# Varying a nanobody against a Kosakonia DUF3085 protein

The starting design was a 115-residue nanobody that set all three CDR loops against its target, a DUF3085 domain-containing protein from Kosakonia. Every structure and binding outcome here was computed, not measured.

Target sequence: MFGKKTFTAVCVKRLNEDEVLTLGVGDDAHDPQHFFIIGRFDEDDLAIDECIGFQSDDTAYELAAAIEAVTLSVDTLTIRLNEAAAHQAGYREYCAKISAVQNSGELKTALLELFAGSKVRLQL

Starting nanobody: QLQLVESGGGLVQAGGSMRLSCAASRNLRLYDRGWHRQAPGKQRELVAKIGYKSTDYADSVKGRFTISRDNTKNTVYLQMNSLKVEDTAVYYCAAESPVFGLRYWGQGTQVTVSS

Numbering runs sequentially along each chain. In CDR1, Arg29 and Leu30 lay against target Phe41 and Glu62. CDR2 hydrogen-bonded to target Asp18, while Val99 and Phe100 of CDR3 covered the strands around target Ile37. Below, changed residues always belong to the binder and their contact partners to the target.

## R29E + Y52K

Arg29 formed a salt bridge with target Glu62, and Tyr52 rested on Glu19, Val20, Phe41 and Glu43. After R29E + Y52K, predicted affinity was far lower, with no reliable pose. Placing an acid beside Glu62 and removing an aromatic ring could both have hurt. The start remained the working design.

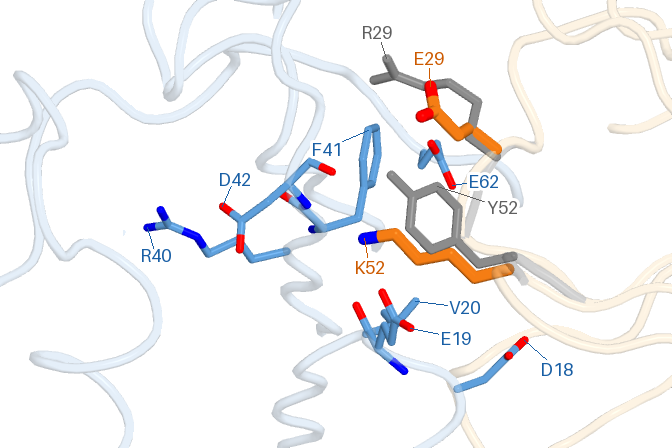
R29E + Y52K laid onto the earlier pose near target Phe41 and Glu62, with old side chains gray, new ones orange and target residues blue. Throughout, dashed lines are the polar contacts of just the one model drawn; only those that persist from model to model count as bonds in the text.

## Y52I + P98F

Tyr52 also hydrogen-bonded to target Glu43 and the Asp42 backbone, whereas Pro98 only grazed Leu15 and Thr22. Y52I + P98F appeared to impair modelled binding severely. No convincing complex emerged. Isoleucine cannot make tyrosine's side-chain hydrogen bonds, and replacing proline may have reshaped CDR3.

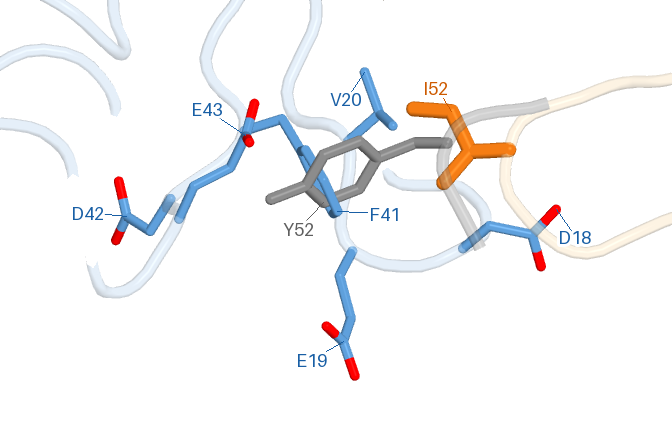
Y52I beside target Val20, Phe41, Asp42 and Glu43.

## V99I

Val99 sat on target Leu15, Thr22 and Ile37. The model indicated improved binding for V99I, which became the working design. Isoleucine kept those partners and reached Lys13, suggesting that its extra carbon filled spare room over the strands.

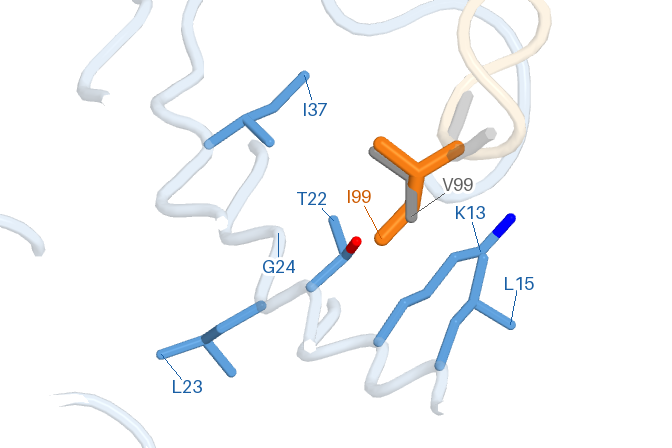
V99I among target Lys13, Leu15, Thr22 and Ile37.

## L30F + K53R

Leu30 touched target Gly39, Phe41, Gly53 and Glu62, while Lys53 leaned on Glu19. Carrying L30F + K53R, the binder was predicted to bind far worse than the working design. Phe30 added Val20 and Arg40, and Arg53 formed a salt bridge with Glu19. However, binder Tyr52, Ile99 and Tyr104 lost contact with Glu19, Leu15 and Ala60, respectively, so the local gains may have disturbed the wider fit.

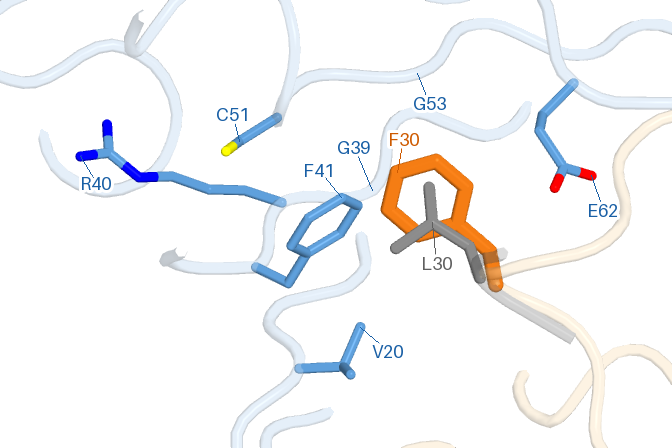
L30F near target Val20, Gly39, Arg40 and Phe41.

## N27M + L30F

Asn27 scarcely reached target Glu62, and Leu30 lay over Gly39 and Gly53. After N27M + L30F, computed affinity was higher, and both changes joined V99I in the working design.

Met27 and binder Arg29 now nestled against Glu62, and Phe30 again reached Val20 and Arg40. Glycines lack side chains, plausibly leaving room for a flat ring. Since the previous mutant shared L30F, the difference lay in its companion: K53R may have hurt, N27M may have helped, or both.

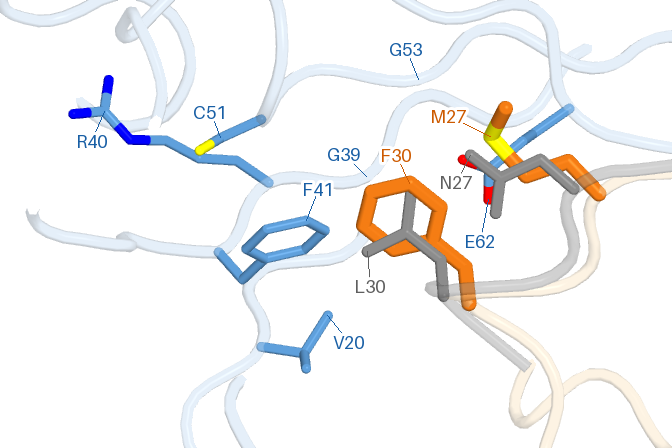
N27M + L30F with target Gly39, Phe41, Gly53 and Glu62.

## F30Y + L102D

Phe30 covered the target's glycine patch, and Leu102 in CDR3 touched Phe35. F30Y + L102D appeared to weaken predicted binding sharply, leaving no dependable pose. Burying either a hydroxyl or a carboxylate against nonpolar surface can be costly, but the pairing hid which mattered.

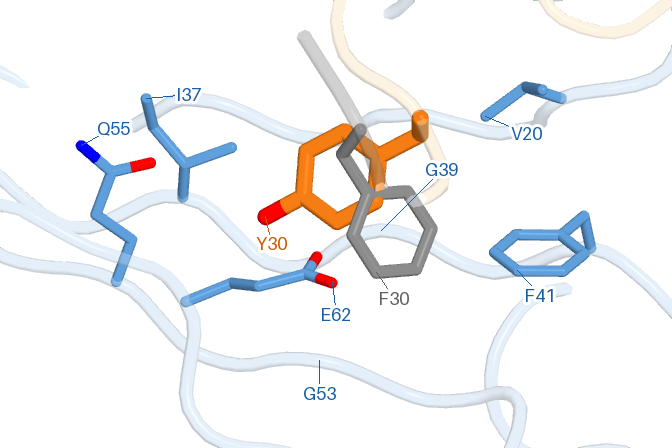
F30Y amid target Val20, Ile37, Phe41 and Gln55.

## F30E

The ring of Phe30 also bordered target Glu62. Model output for F30E showed greatly impaired binding. Glu30 no longer touched Arg40 or Gly53 and put a negative charge near Glu62, which lost its packing with binder Met27 and Arg29 and its salt bridge to the latter. Charge repulsion probably compounded the loss of the ring.

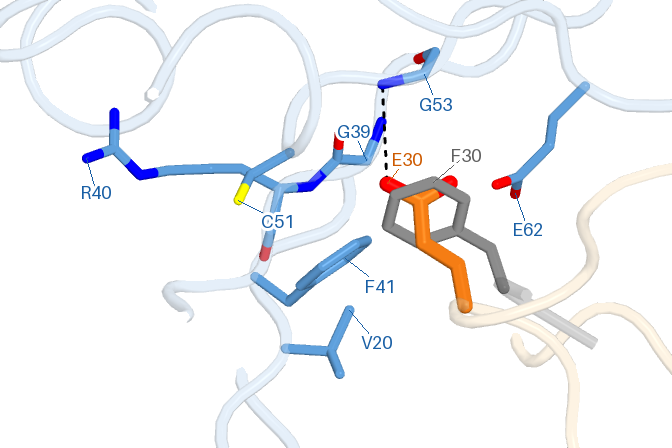
F30E next to target Val20, Phe41 and Glu62.

## L28R + F100N

Leu28 rested on target Tyr61, while Phe100 lay among Lys13, Gly24, Val25, Pro32, Phe35 and Ile37. With L28R + F100N, the binder was expected to bind far worse than the working design, and it could not be placed reliably. Small, polar asparagine seemed a poor match for that largely hydrophobic site, though Arg28 may have contributed.

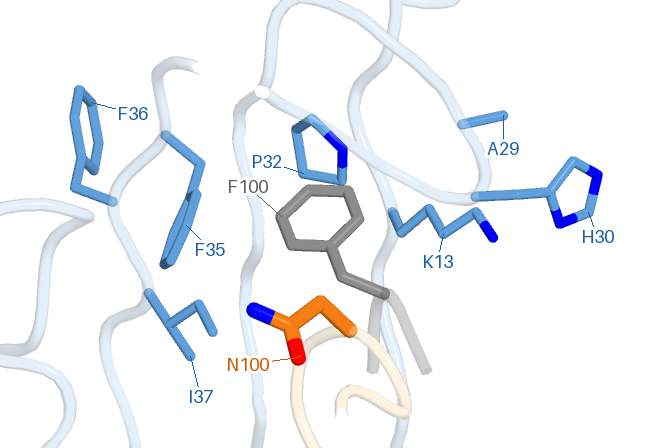
F100N laid onto the earlier pose by target Pro32, Phe35 and Ile37.

## L28Y + Y52M

Leu28 met target Tyr61, and Tyr52 combined packing with hydrogen bonds to the Asp42 backbone and Glu43. After L28Y + Y52M, predicted affinity was much lower. Tyr28 still touched Tyr61, and Met52 kept Val20 and Phe41 but lost those hydrogen bonds and the Glu19 contact. Some CDR1 contacts also vanished, despite gains elsewhere. Hydrophobic bulk alone may not have been enough at position 52.

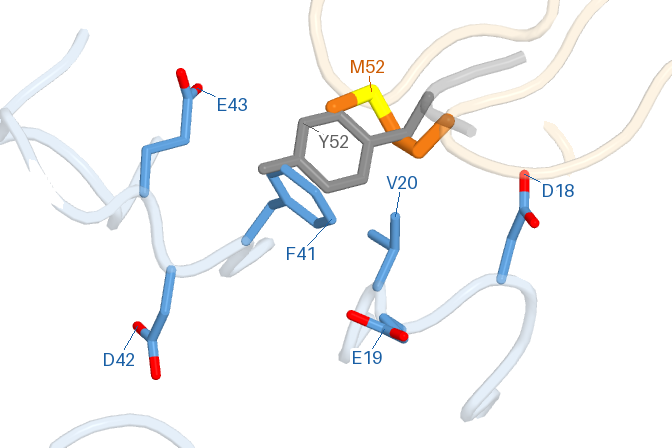
Y52M facing target Val20, Phe41, Asp42 and Glu43.

## F30L + G51L

Phe30 reached target Val20, whereas Gly51 in CDR2 hardly met Asp18. F30L + G51L appeared to impair binding in the model. Leu30 gave up Val20, and Leu51 pressed on Asp18 and Val20 while binder Tyr52 lost its backbone hydrogen bond to Asp18. Either poorer filling at position 30 or crowding in CDR2 could explain the decline.

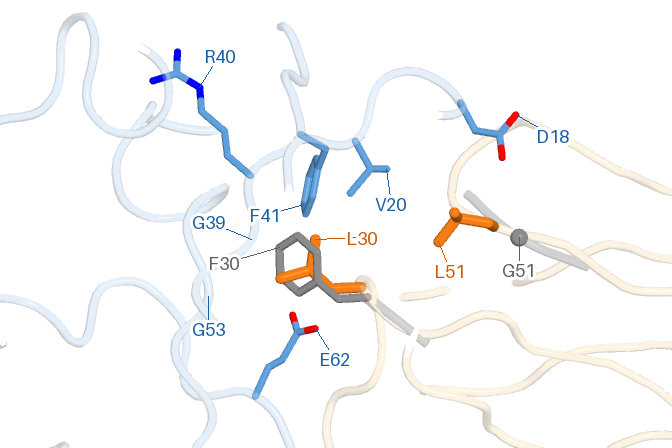
F30L + G51L around target Asp18, Val20 and Phe41.

## S54N + G101K

Ser54 hydrogen-bonded to target Asp18, and Gly101 had no lasting partner. The model returned improved binding for S54N + G101K, and both changes entered the working design.

Asn54 kept the hydrogen bonds and added packing against Asp18. Lys101 lay along Asp31 and made a backbone-to-backbone hydrogen bond with His30. Nearby, binder Ile99 gained a backbone hydrogen bond to Lys13, and Phe100 reached target Ala29. Both loops seemed better seated, although neither change was tested alone.

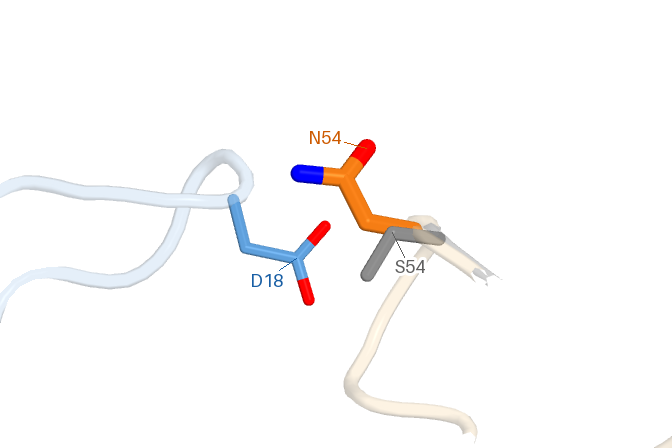
S54N beside target Asp18.

## Y52N + K101R

Tyr52 spanned target Glu19, Val20 and Phe41, while Lys101 met His30 and Asp31. Carrying Y52N + K101R, the binder was predicted to bind far worse than the working design. Arg101 gained a salt bridge with Asp31. Asn52 engaged Asp18 more but lost Glu19 and the Asp42 backbone, and binder Asn54 lost a hydrogen bond to Asp18. Losing tyrosine probably outweighed the new charge pair.

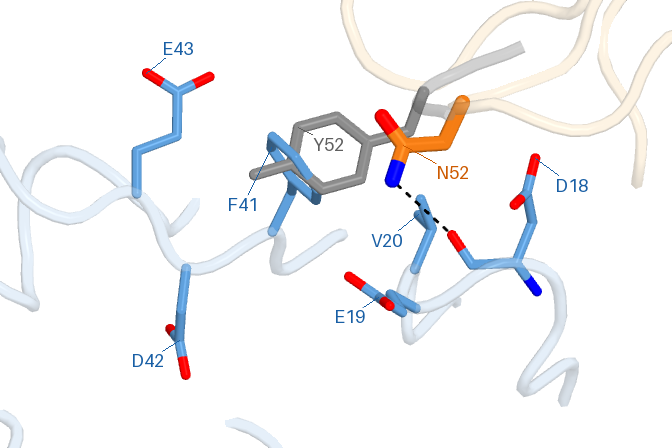
Y52N near target Asp18, Val20, Phe41 and Asp42.

## F100Q

Phe100 occupied a broad site that included target Cys11, Val25, Ala29, Pro32, Phe35 and Ile37. After F100Q, computed affinity was far lower, and the pose was uncertain. This single change suggested that the site depended on a large nonpolar ring, which a flexible amide could not replace.

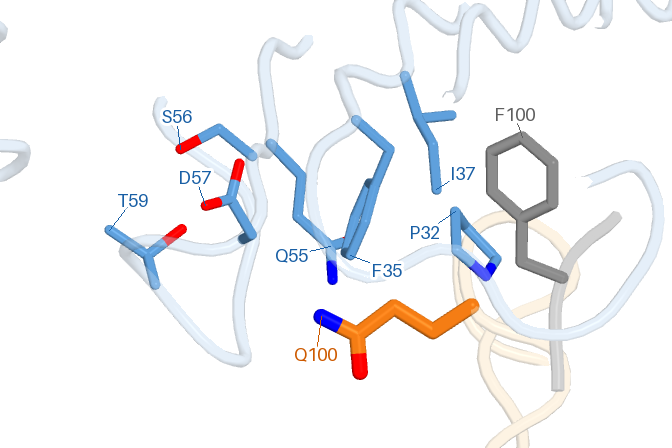
F100Q laid onto the earlier pose near target Pro32, Phe35 and Ile37.

## R29N + K101G

Arg29 engaged target Phe41, Glu62 and the Glu50 backbone, and Lys101 contacted His30 and Asp31. R29N + K101G appeared to reduce modelled binding greatly. Asn29 retained only Glu62, without the salt bridge, and Gly101 held no steady contact. Weakening CDR1 and CDR3 together likely accounted for the drop.

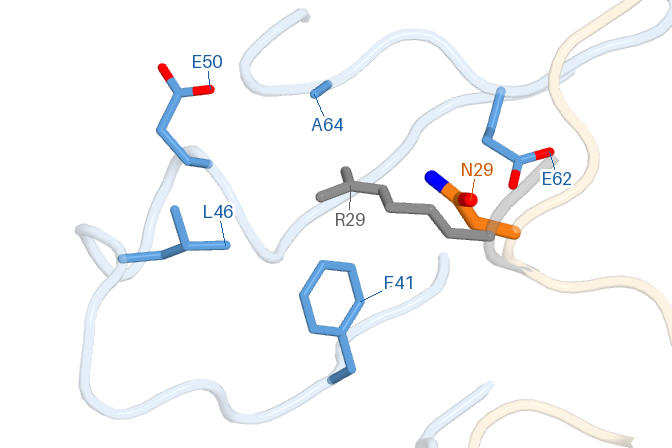
R29N with target Phe41, Glu50 and Glu62.

## R29H

Arg29 paired its charge with target Glu62 while reaching the Glu50 backbone. The model reported impaired binding for R29H. Histidine still touched Phe41 and hydrogen-bonded to Glu62, but the salt bridge and the bond to Glu50 were gone. Arginine's length and charge both seemed useful here.

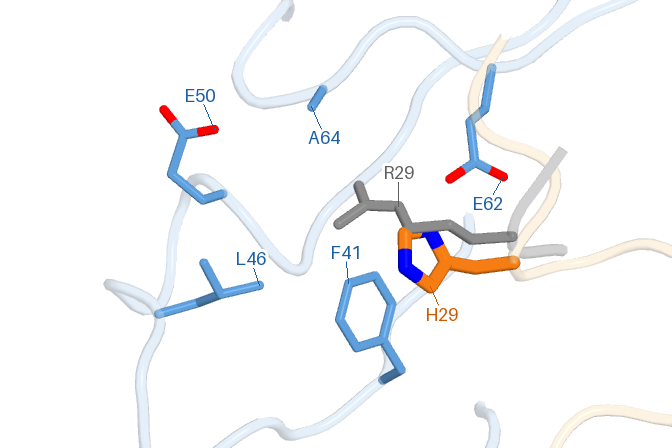
R29H among target Phe41, Glu50 and Glu62.

## I99T + F100V

Ile99 covered target Lys13, Leu15, Thr22, Leu23 and Ile37, next to the hydrophobic site holding binder Phe100. Bearing I99T + F100V, the mutant was predicted to bind far worse than the working design, with no trustworthy pose. Shrinking both side chains and making one polar probably removed much of CDR3's grip.

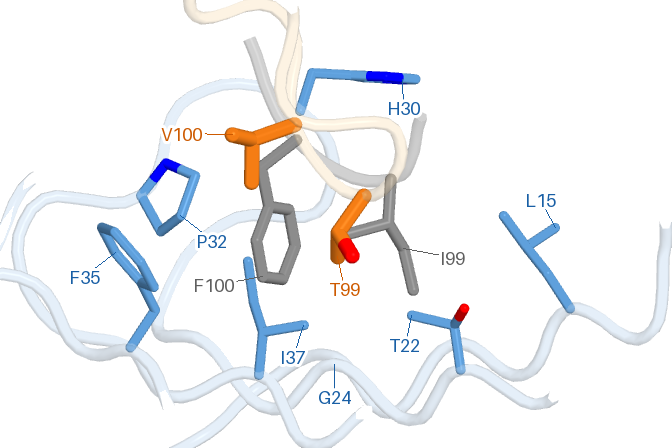
I99T + F100V laid onto the earlier pose over target Leu15, Thr22, Phe35 and Ile37.

## The final design and what the target wants

The best design carried N27M + L30F + S54N + V99I + G101K. It had a confidently modelled interface and was predicted to bind far better than the start.

Final nanobody: QLQLVESGGGLVQAGGSMRLSCAASRMLRFYDRGWHRQAPGKQRELVAKIGYKNTDYADSVKGRFTISRDNTKNTVYLQMNSLKVEDTAVYYCAAESPIFKLRYWGQGTQVTVSS

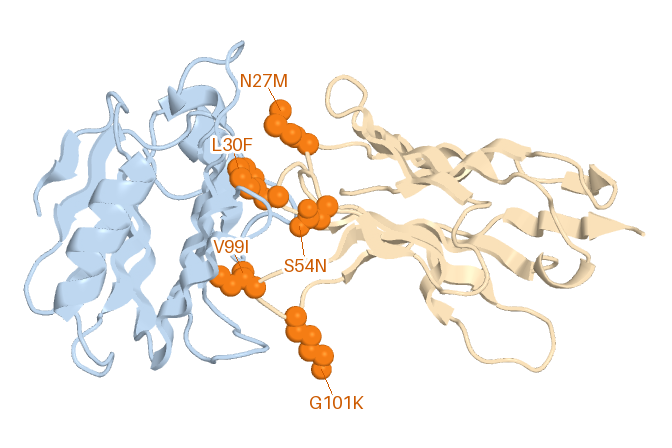
The final complex, with the target pale blue, the binder pale orange and side chains that differ from the start as orange spheres.

The predictions favored three aromatic anchors on the binder: Phe30 over target Gly39 and Gly53, Tyr52 across target Val20 and Phe41, and Phe100 against target Pro32, Phe35 and Ile37. The case for Tyr52 was less direct, since every replacement came with a second change. Single changes supported isoleucine over valine at position 99 and a long, positive arginine at 29, facing target Glu62. Binder Met27, Asn54 and Lys101 each met an acidic target loop, but were favored only as members of pairs.

The predictions argued against acidic side chains near target Glu62, small or polar residues at binder position 100, and giving up an anchor in exchange for a salt bridge elsewhere.